The target is a gamma-glutamylcyclotransferase family protein from Spirochaetia.

Target sequence: MHTVFVYGTLKRGFRLHDHMEGARFLAEGVLHGHRMHKITWYPAICADPEYRVYGELFEVDDAILEVLDEVEDRGILYERHLKTVDVLSLNHSGSIEMSEGSGPISEQIQAFVYIYMHPLEDGLIASGRFEK

Starting nanobody, numbered sequentially along the chain: QVQLVESVGGLVQPGDSLRLSCAASGPSFNRYNFAWFRQVPGKEREFVSHIDFDGDTNYADSVEGRFTISRDSAKRTVYLQMNTLAPEDTAAYYCAATLSKGPLISLLRRYSSWGQGTLVTVSS

Here is the predicted structure of the unmutated complex.
Amino acid sequence: MHTVFVYGTLKRGFRLHDHMEGARFLAEGVLHGHRMHKITWYPAICADPEYRVYGELFEVDDAILEVLDEVEDRGILYERHLKTVDVLSLNHSGSIEMSEGSGPISEQIQAFVYIYMHPLEDGLIASGRFEK
Amino acid sequence: QVQLVESVGGLVQPGDSLRLSCAASGPSFNRYNFAWFRQVPGKEREFVSHIDFDGDTNYADSVEGRFTISRDSAKRTVYLQMNTLAPEDTAAYYCAATLSKGPLISLLRRYSSWGQGTLVTVSS
Repeated sequence: MHTVFVYGTLKRGFRLHDHMEGARFLAEGVLHGHRMHKITWYPAICADPEYRVYGELFEVDDAILEVLDEVEDRGILYERHLKTVDVLSLNHSGSIEMSEGSGPISEQIQAFVYIYMHPLEDGLIASGRFEK
Repeated sequence: QVQLVESVGGLVQPGDSLRLSCAASGPSFNRYNFAWFRQVPGKEREFVSHIDFDGDTNYADSVEGRFTISRDSAKRTVYLQMNTLAPEDTAAYYCAATLSKGPLISLLRRYSSWGQGTLVTVSS
């Protein structure tokens, strides 16, 4: 099992979320030190200490991770990196619960993140939030 | 992973039409993008046509206006309608599939699944 942080079209309710079928939603999260840009209909992120990125944390198995690597064109368009992500507190939604056999989600978690492999210059999303 | 089987090709005359089909088995037909490639012996596979999961299509310049790619979710099948065939269209035709969202639709290594190929011969 792996943890993945998704910030774009793989998020719940977004165009490519069907690829997450079978994944378990864990929490919303924040990836610091990264800047978001809109490419076309999908976003991308790169390192920048002055920005942060908002997204969702999922637990995925090896099969789903392999699908995501293909969807994200791993090695061509994106590379997958392990990053520390801050976990946002559960509010009134009740959608984030401890899974059976797991302890509470810490304030920080290690998660795979897809980072764009090419320069990002146009289409800044300064908020770090990809919205419909 | 999706498995792909092309229909039997054929021997046709210049100016004829031929329709190829590619049956896709396995889950998730609607999540895949599909393409047709072709290969003349001694050359690399070349891009012919692409259809994404939303149904948007793209064509190589050499076939645009003559070939039409389509998909049928109910039959889990991709088609290539080839009109006004010429001897230069003689090749092995391959159906291919990918989950990739990227823009480089003609790049061979982006396709994770391939059919066995089917020969189309246009007599000279």

All structures and binding effects described here are computational predictions, not measurements.

Round 1 makes two substitutions in CDR3 of the starting nanobody, G to L at position 102 and R to N at position 110. The pair ranks far lower than the start, which remains the reference. Originally G102 grazes the target's D73 and L77, and R110 grazes its E70 and D73. The variant cannot be placed reliably on the target, and the two effects cannot be separated.

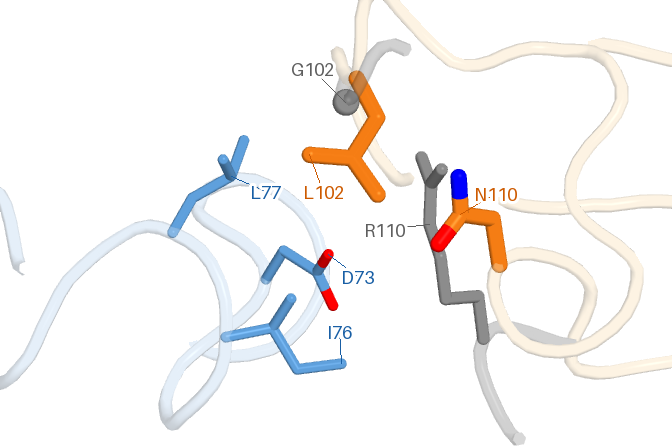
G to L at 102 and R to N at 110 near target D73, I76 and L77, with old side chains gray, new ones orange and target residues blue. Dashes in these pictures mark polar contacts in a single prediction; the description keeps to bonds found in a majority of the models.

Round 2 changes P to I at position 103 and L to I at position 107, both in CDR3. Predicted affinity is lower. P103 rests against the target's L77 and L107 brushes its I76, whereas neither isoleucine keeps a lasting contact. Losing proline's rigidity may unsettle the loop, though either substitution could be responsible.

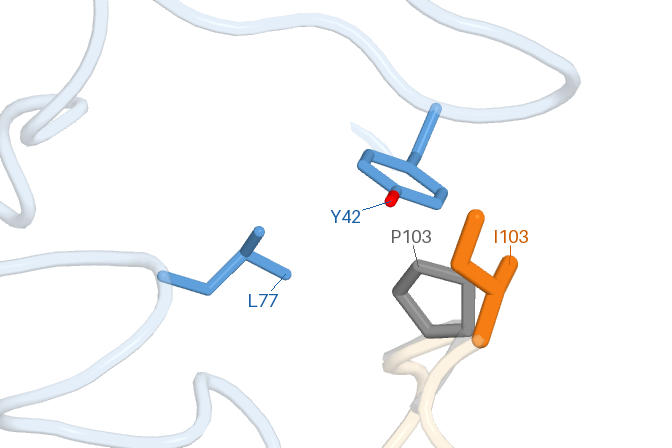
P to I at 103, with target Y42 and L77.

Round 3 combines T to R at position 98 with P to L at position 103, again in CDR3, and comes out far behind in the prediction. In the reference, T98 hydrogen-bonds to the target's E70 and P103 leans on its L77. An arginine could in principle pair with that glutamate, but no dependable complex emerges to show what either new residue does.

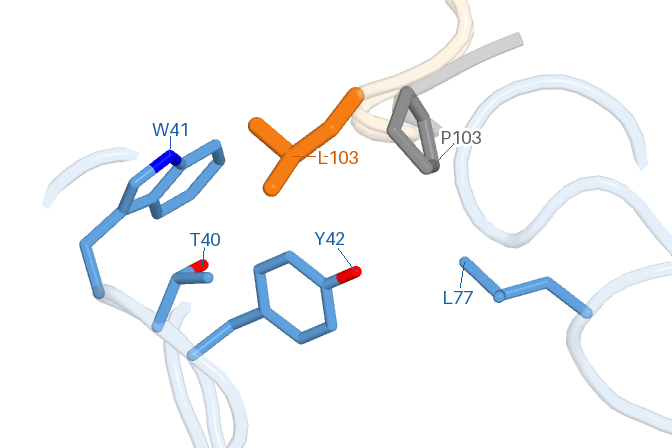
P to L at 103, with target T40, W41, Y42 and L77.

Round 4 tries G to P at position 102 alone. This is predicted to diminish binding sharply. The light contact with the target's D73 and L77 gives way to an uncertain binding arrangement. Since glycine touches so little, its value probably lies in its small size or in backbone angles that other residues adopt poorly.

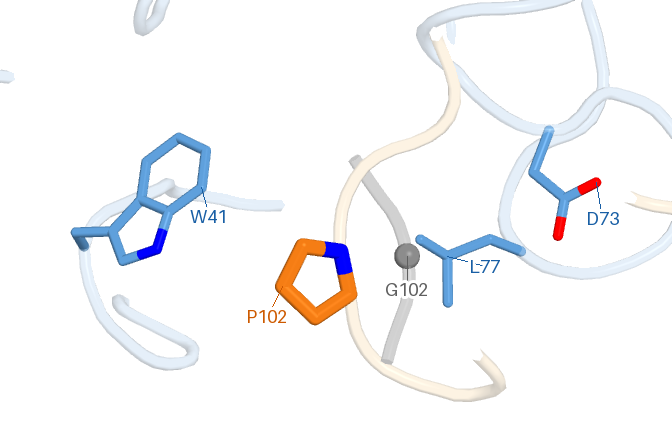
G to P at 102, with target W41, D73 and L77.

Round 5 moves to CDR1 with R to Y at position 31. It ranks about level with the reference and is not kept. The arginine lies against the target's D18 and H19, hydrogen-bonds to the D18 backbone and forms a salt bridge with E21. Tyrosine gives up the salt bridge, but still meets H19, bonds to D18 and adds L16. Meanwhile the binder's K101 trades target L16 for L77. The gains and losses appear to cancel.

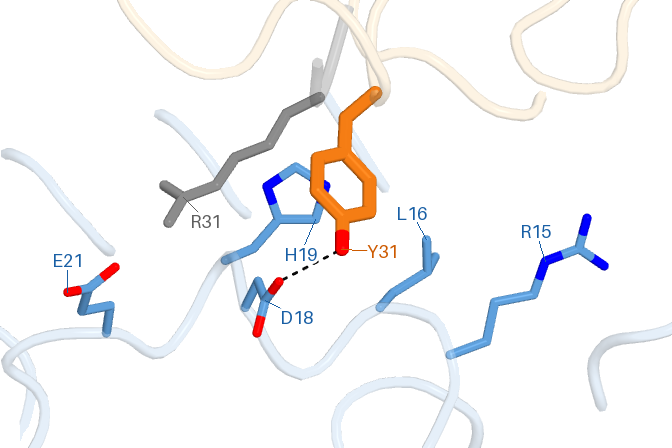
R to Y at 31, with target R15, L16, D18, H19 and E21.

In round 6, K to I at position 101 in CDR3 makes predicted affinity much lower. The lysine lies among the target's L16, W41, Y42 and Y78, forms a salt bridge with E72 and bonds backbone to backbone with V71. Isoleucine keeps that backbone bond and touches W41, Y42 and V71, but loses L16, Y78 and the salt bridge. The pocket seems to suit a long, slim chain with a charged tip.

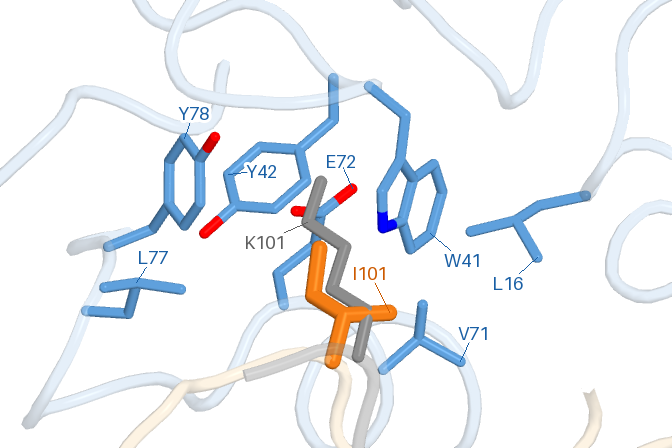
K to I at 101, with target L16, W41, Y42, V71, E72, L77 and Y78.

Round 7 substitutes K to F at position 101, and the design ranks lower. The ring fits against the target's L16, W41, Y42, V71 and E72, but the salt bridge, the V71 backbone bond and the Y78 contact disappear. Hydrophobic bulk apparently cannot make up for them.

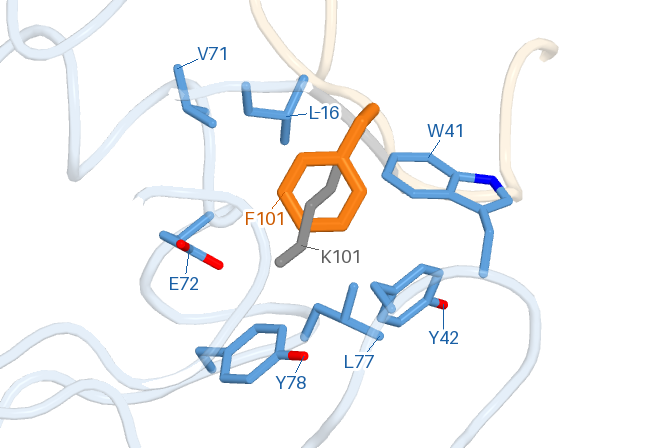
K to F at 101, with target L16, W41, Y42, V71, E72, L77 and Y78.

Round 8 tests K to R at position 101. The variant falls well behind in the prediction. Arginine preserves the target contacts at E72, V71, W41 and Y42 and adds a hydrogen bond to T9, while the binder's G102 gains a backbone bond to target D73. Yet L16 and Y78 are lost. Positive charge alone is not enough, and the broad guanidinium group may fit less well than lysine's compact amine.

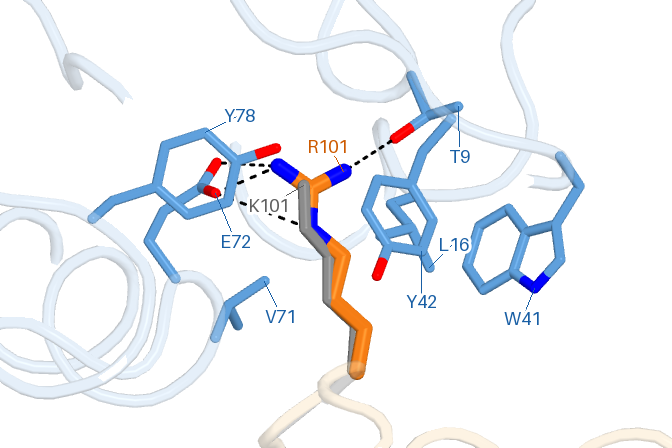
K to R at 101, with target T9, L16, W41, Y42, V71, E72 and Y78.

Round 9 changes S to G at position 100 in CDR3. This is predicted to boost binding, and the variant becomes the reference. Serine's hydrogen bond to the target's D73 goes, and glycine only skims E70, V71 and D73. However, the backbones of the binder's K101 and G102 now both bond to D73. Removing the side chain plausibly lets the loop settle around that aspartate.

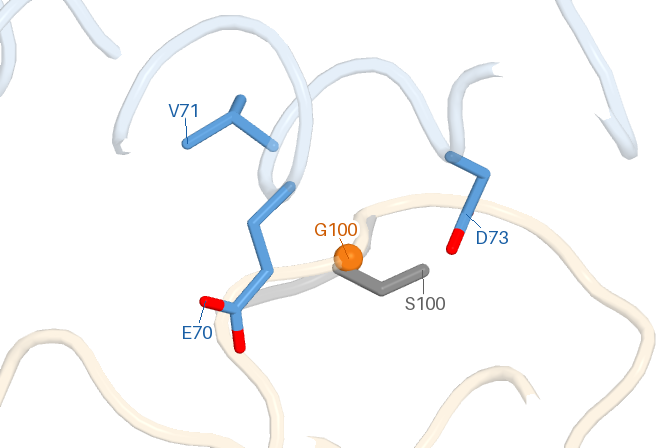
S to G at 100, with target E70, V71 and D73.

Round 10 introduces L to Y at position 104 in CDR3. It ranks higher and is carried forward along with G100. Leucine hardly reaches the target's I76, while tyrosine sits firmly against it. The larger, flat ring probably covers more of this hydrophobic side chain.

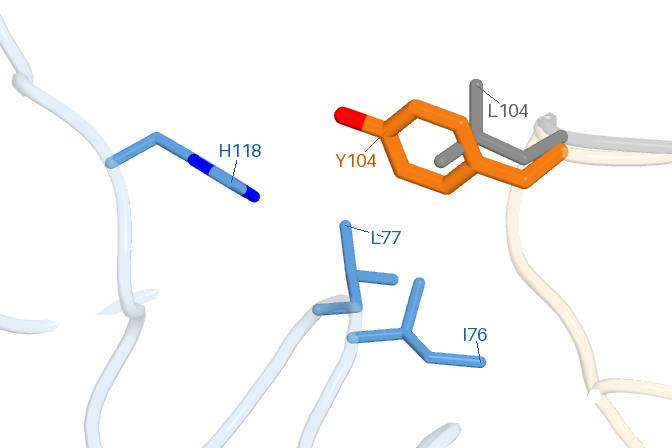
L to Y at 104, with target I76, L77 and H118.

With G to N at position 100 in round 11, predicted affinity is far lower. Asparagine presses against the target's D73 and hydrogen-bonds to it, but the binder's K101 and G102 lose their backbone bonds to that residue. The binder's L99 also shifts from target V71 to V67, and K101 picks up side contact with V71. As with serine, a side chain here seems to compete with the loop's backbone for D73.

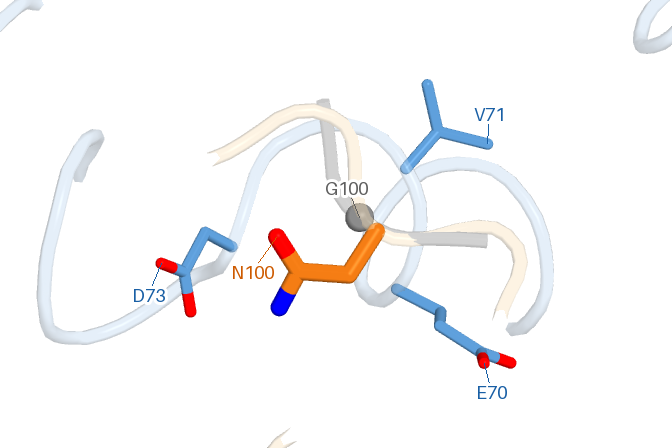
G to N at 100, with target E70, V71 and D73.

Round 12 pairs D to N at position 56 in CDR2 with T to S at position 98 in CDR3. The design comes out ahead in the prediction, and both substitutions enter the reference. Position 56 has no persistent target contact before or after, and serine retains only a faint touch where threonine bonded to the target's E70. The target's L77 passes from the binder's P103 to Y104, and the binder's F53 leaves target R15. These contacts do not explain the gain, and neither substitution can be credited alone.

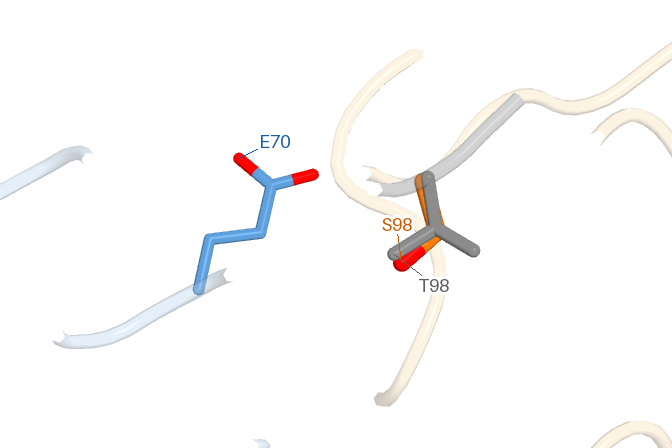
T to S at 98, with target E70.

Round 13 follows with S to N at position 98, which ranks lower. Both residues make only marginal contact with the target's E70, so the contacts offer no clear reason. The longer side chain may be harder to accommodate near the base of the loop.

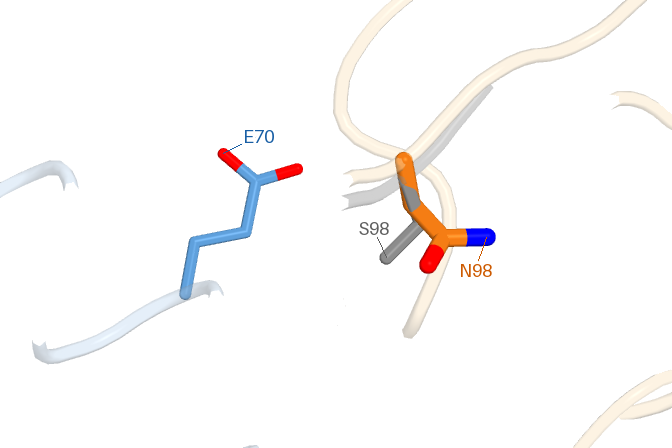
S to N at 98, with target E70.

Round 14 makes the substitution Y to F at position 104. Predicted affinity is essentially unchanged, and tyrosine stays. In the current reference, it covers the target's I76 and L77 and hydrogen-bonds to H118. Phenylalanine lies against all of these without that bond, suggesting that the ring matters more than the hydroxyl.

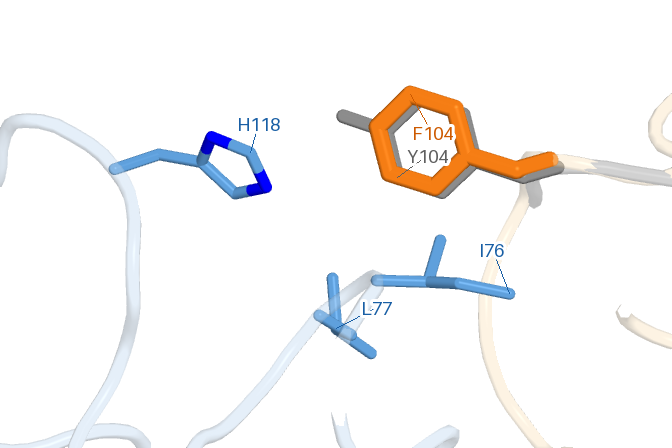
Y to F at 104, with target I76, L77 and H118.

In round 15, G to S at position 102 is predicted to diminish binding greatly. Serine keeps the backbone bond to the target's D73, adds a side-chain bond to it and nestles against D73 and L77, while the binder's Y104 loses L77. Extra contacts thus bring no benefit. As in the earlier rounds at this position, the loop seems to need glycine's flexibility or lack of bulk.

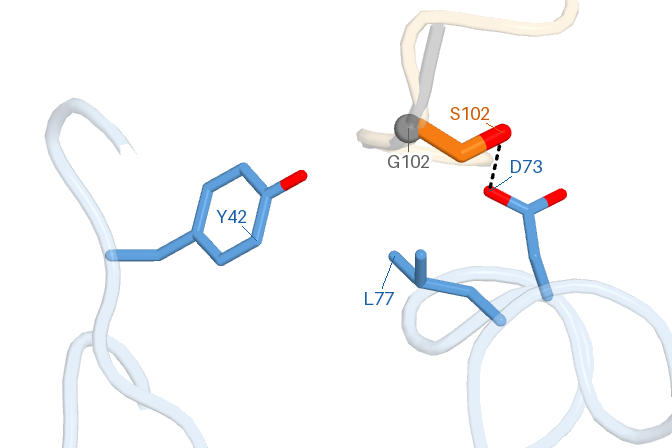
G to S at 102, with target Y42, D73 and L77.

Round 16 combines Y to H at position 32 in CDR1 with K to V at position 101. The pair ranks lower than the reference. Histidine loses tyrosine's slight contact with the target's E70. Valine keeps the backbone bonds to target V71 and D73 and touches W41 and V71, but gives up L16, Y42, L77, Y78 and the E72 salt bridge. The binder's R31 switches its salt bridge from target E21 to D18, and reaches L16 and the R15 backbone. Losing lysine is the likelier cause given rounds 6 to 8, although this round does not isolate it.

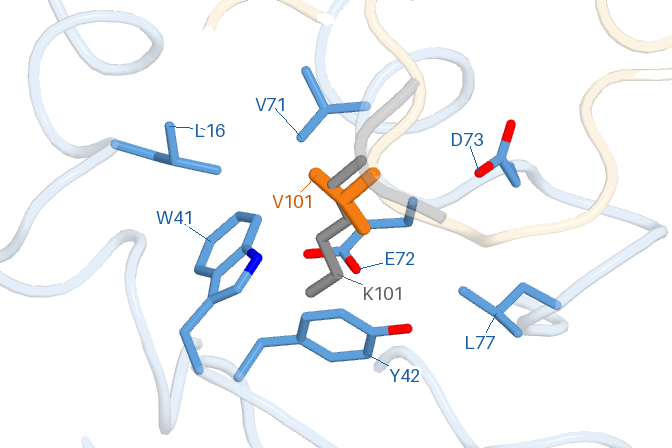
K to V at 101, with target L16, W41, Y42, V71, E72, D73 and L77.

The best design is the reference from round 12, carrying D to N at position 56, T to S at position 98, S to G at position 100 and L to Y at position 104. It ranks far higher than the start, with a confidently predicted interface.

Final sequence: QVQLVESVGGLVQPGDSLRLSCAASGPSFNRYNFAWFRQVPGKEREFVSHIDFDGNTNYADSVEGRFTISRDSAKRTVYLQMNTLAPEDTAAYYCAASLGKGPYISLLRRYSSWGQGTLVTVSS

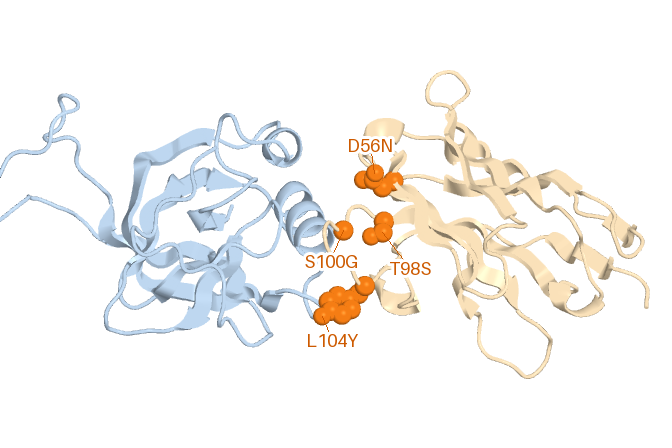
The final complex, with the target pale blue, the binder pale orange and side chains that differ from the start as orange spheres.

Against this target, the predictions favor a CDR3 built around lysine at position 101, its chain lying among the target's L16, W41, Y42, L77 and Y78 and its charge paired with E72. They favor glycine on both sides, at 100 and 102, with the backbone of 101 and 102 bonding to target D73. Position 104 does best with an aromatic ring, tyrosine or phenylalanine, over target I76 and L77. Serine is preferred to asparagine at 98, and either arginine or tyrosine serves at 31.

Other binder residues support the modelled interface without having been tested singly. L99 and S112 bond to target E70, while L107, R109 and R110 gather around I76, with R110 also pairing with D73. In CDR2, F53 meets target W41 and D54 pairs with R15.

The predictions argue against replacing the binder's K101, even with arginine, and against side chains at 100 or 102, even ones that offer a hydrogen bond. P103 is also worth keeping, though its replacements were only tried alongside other substitutions.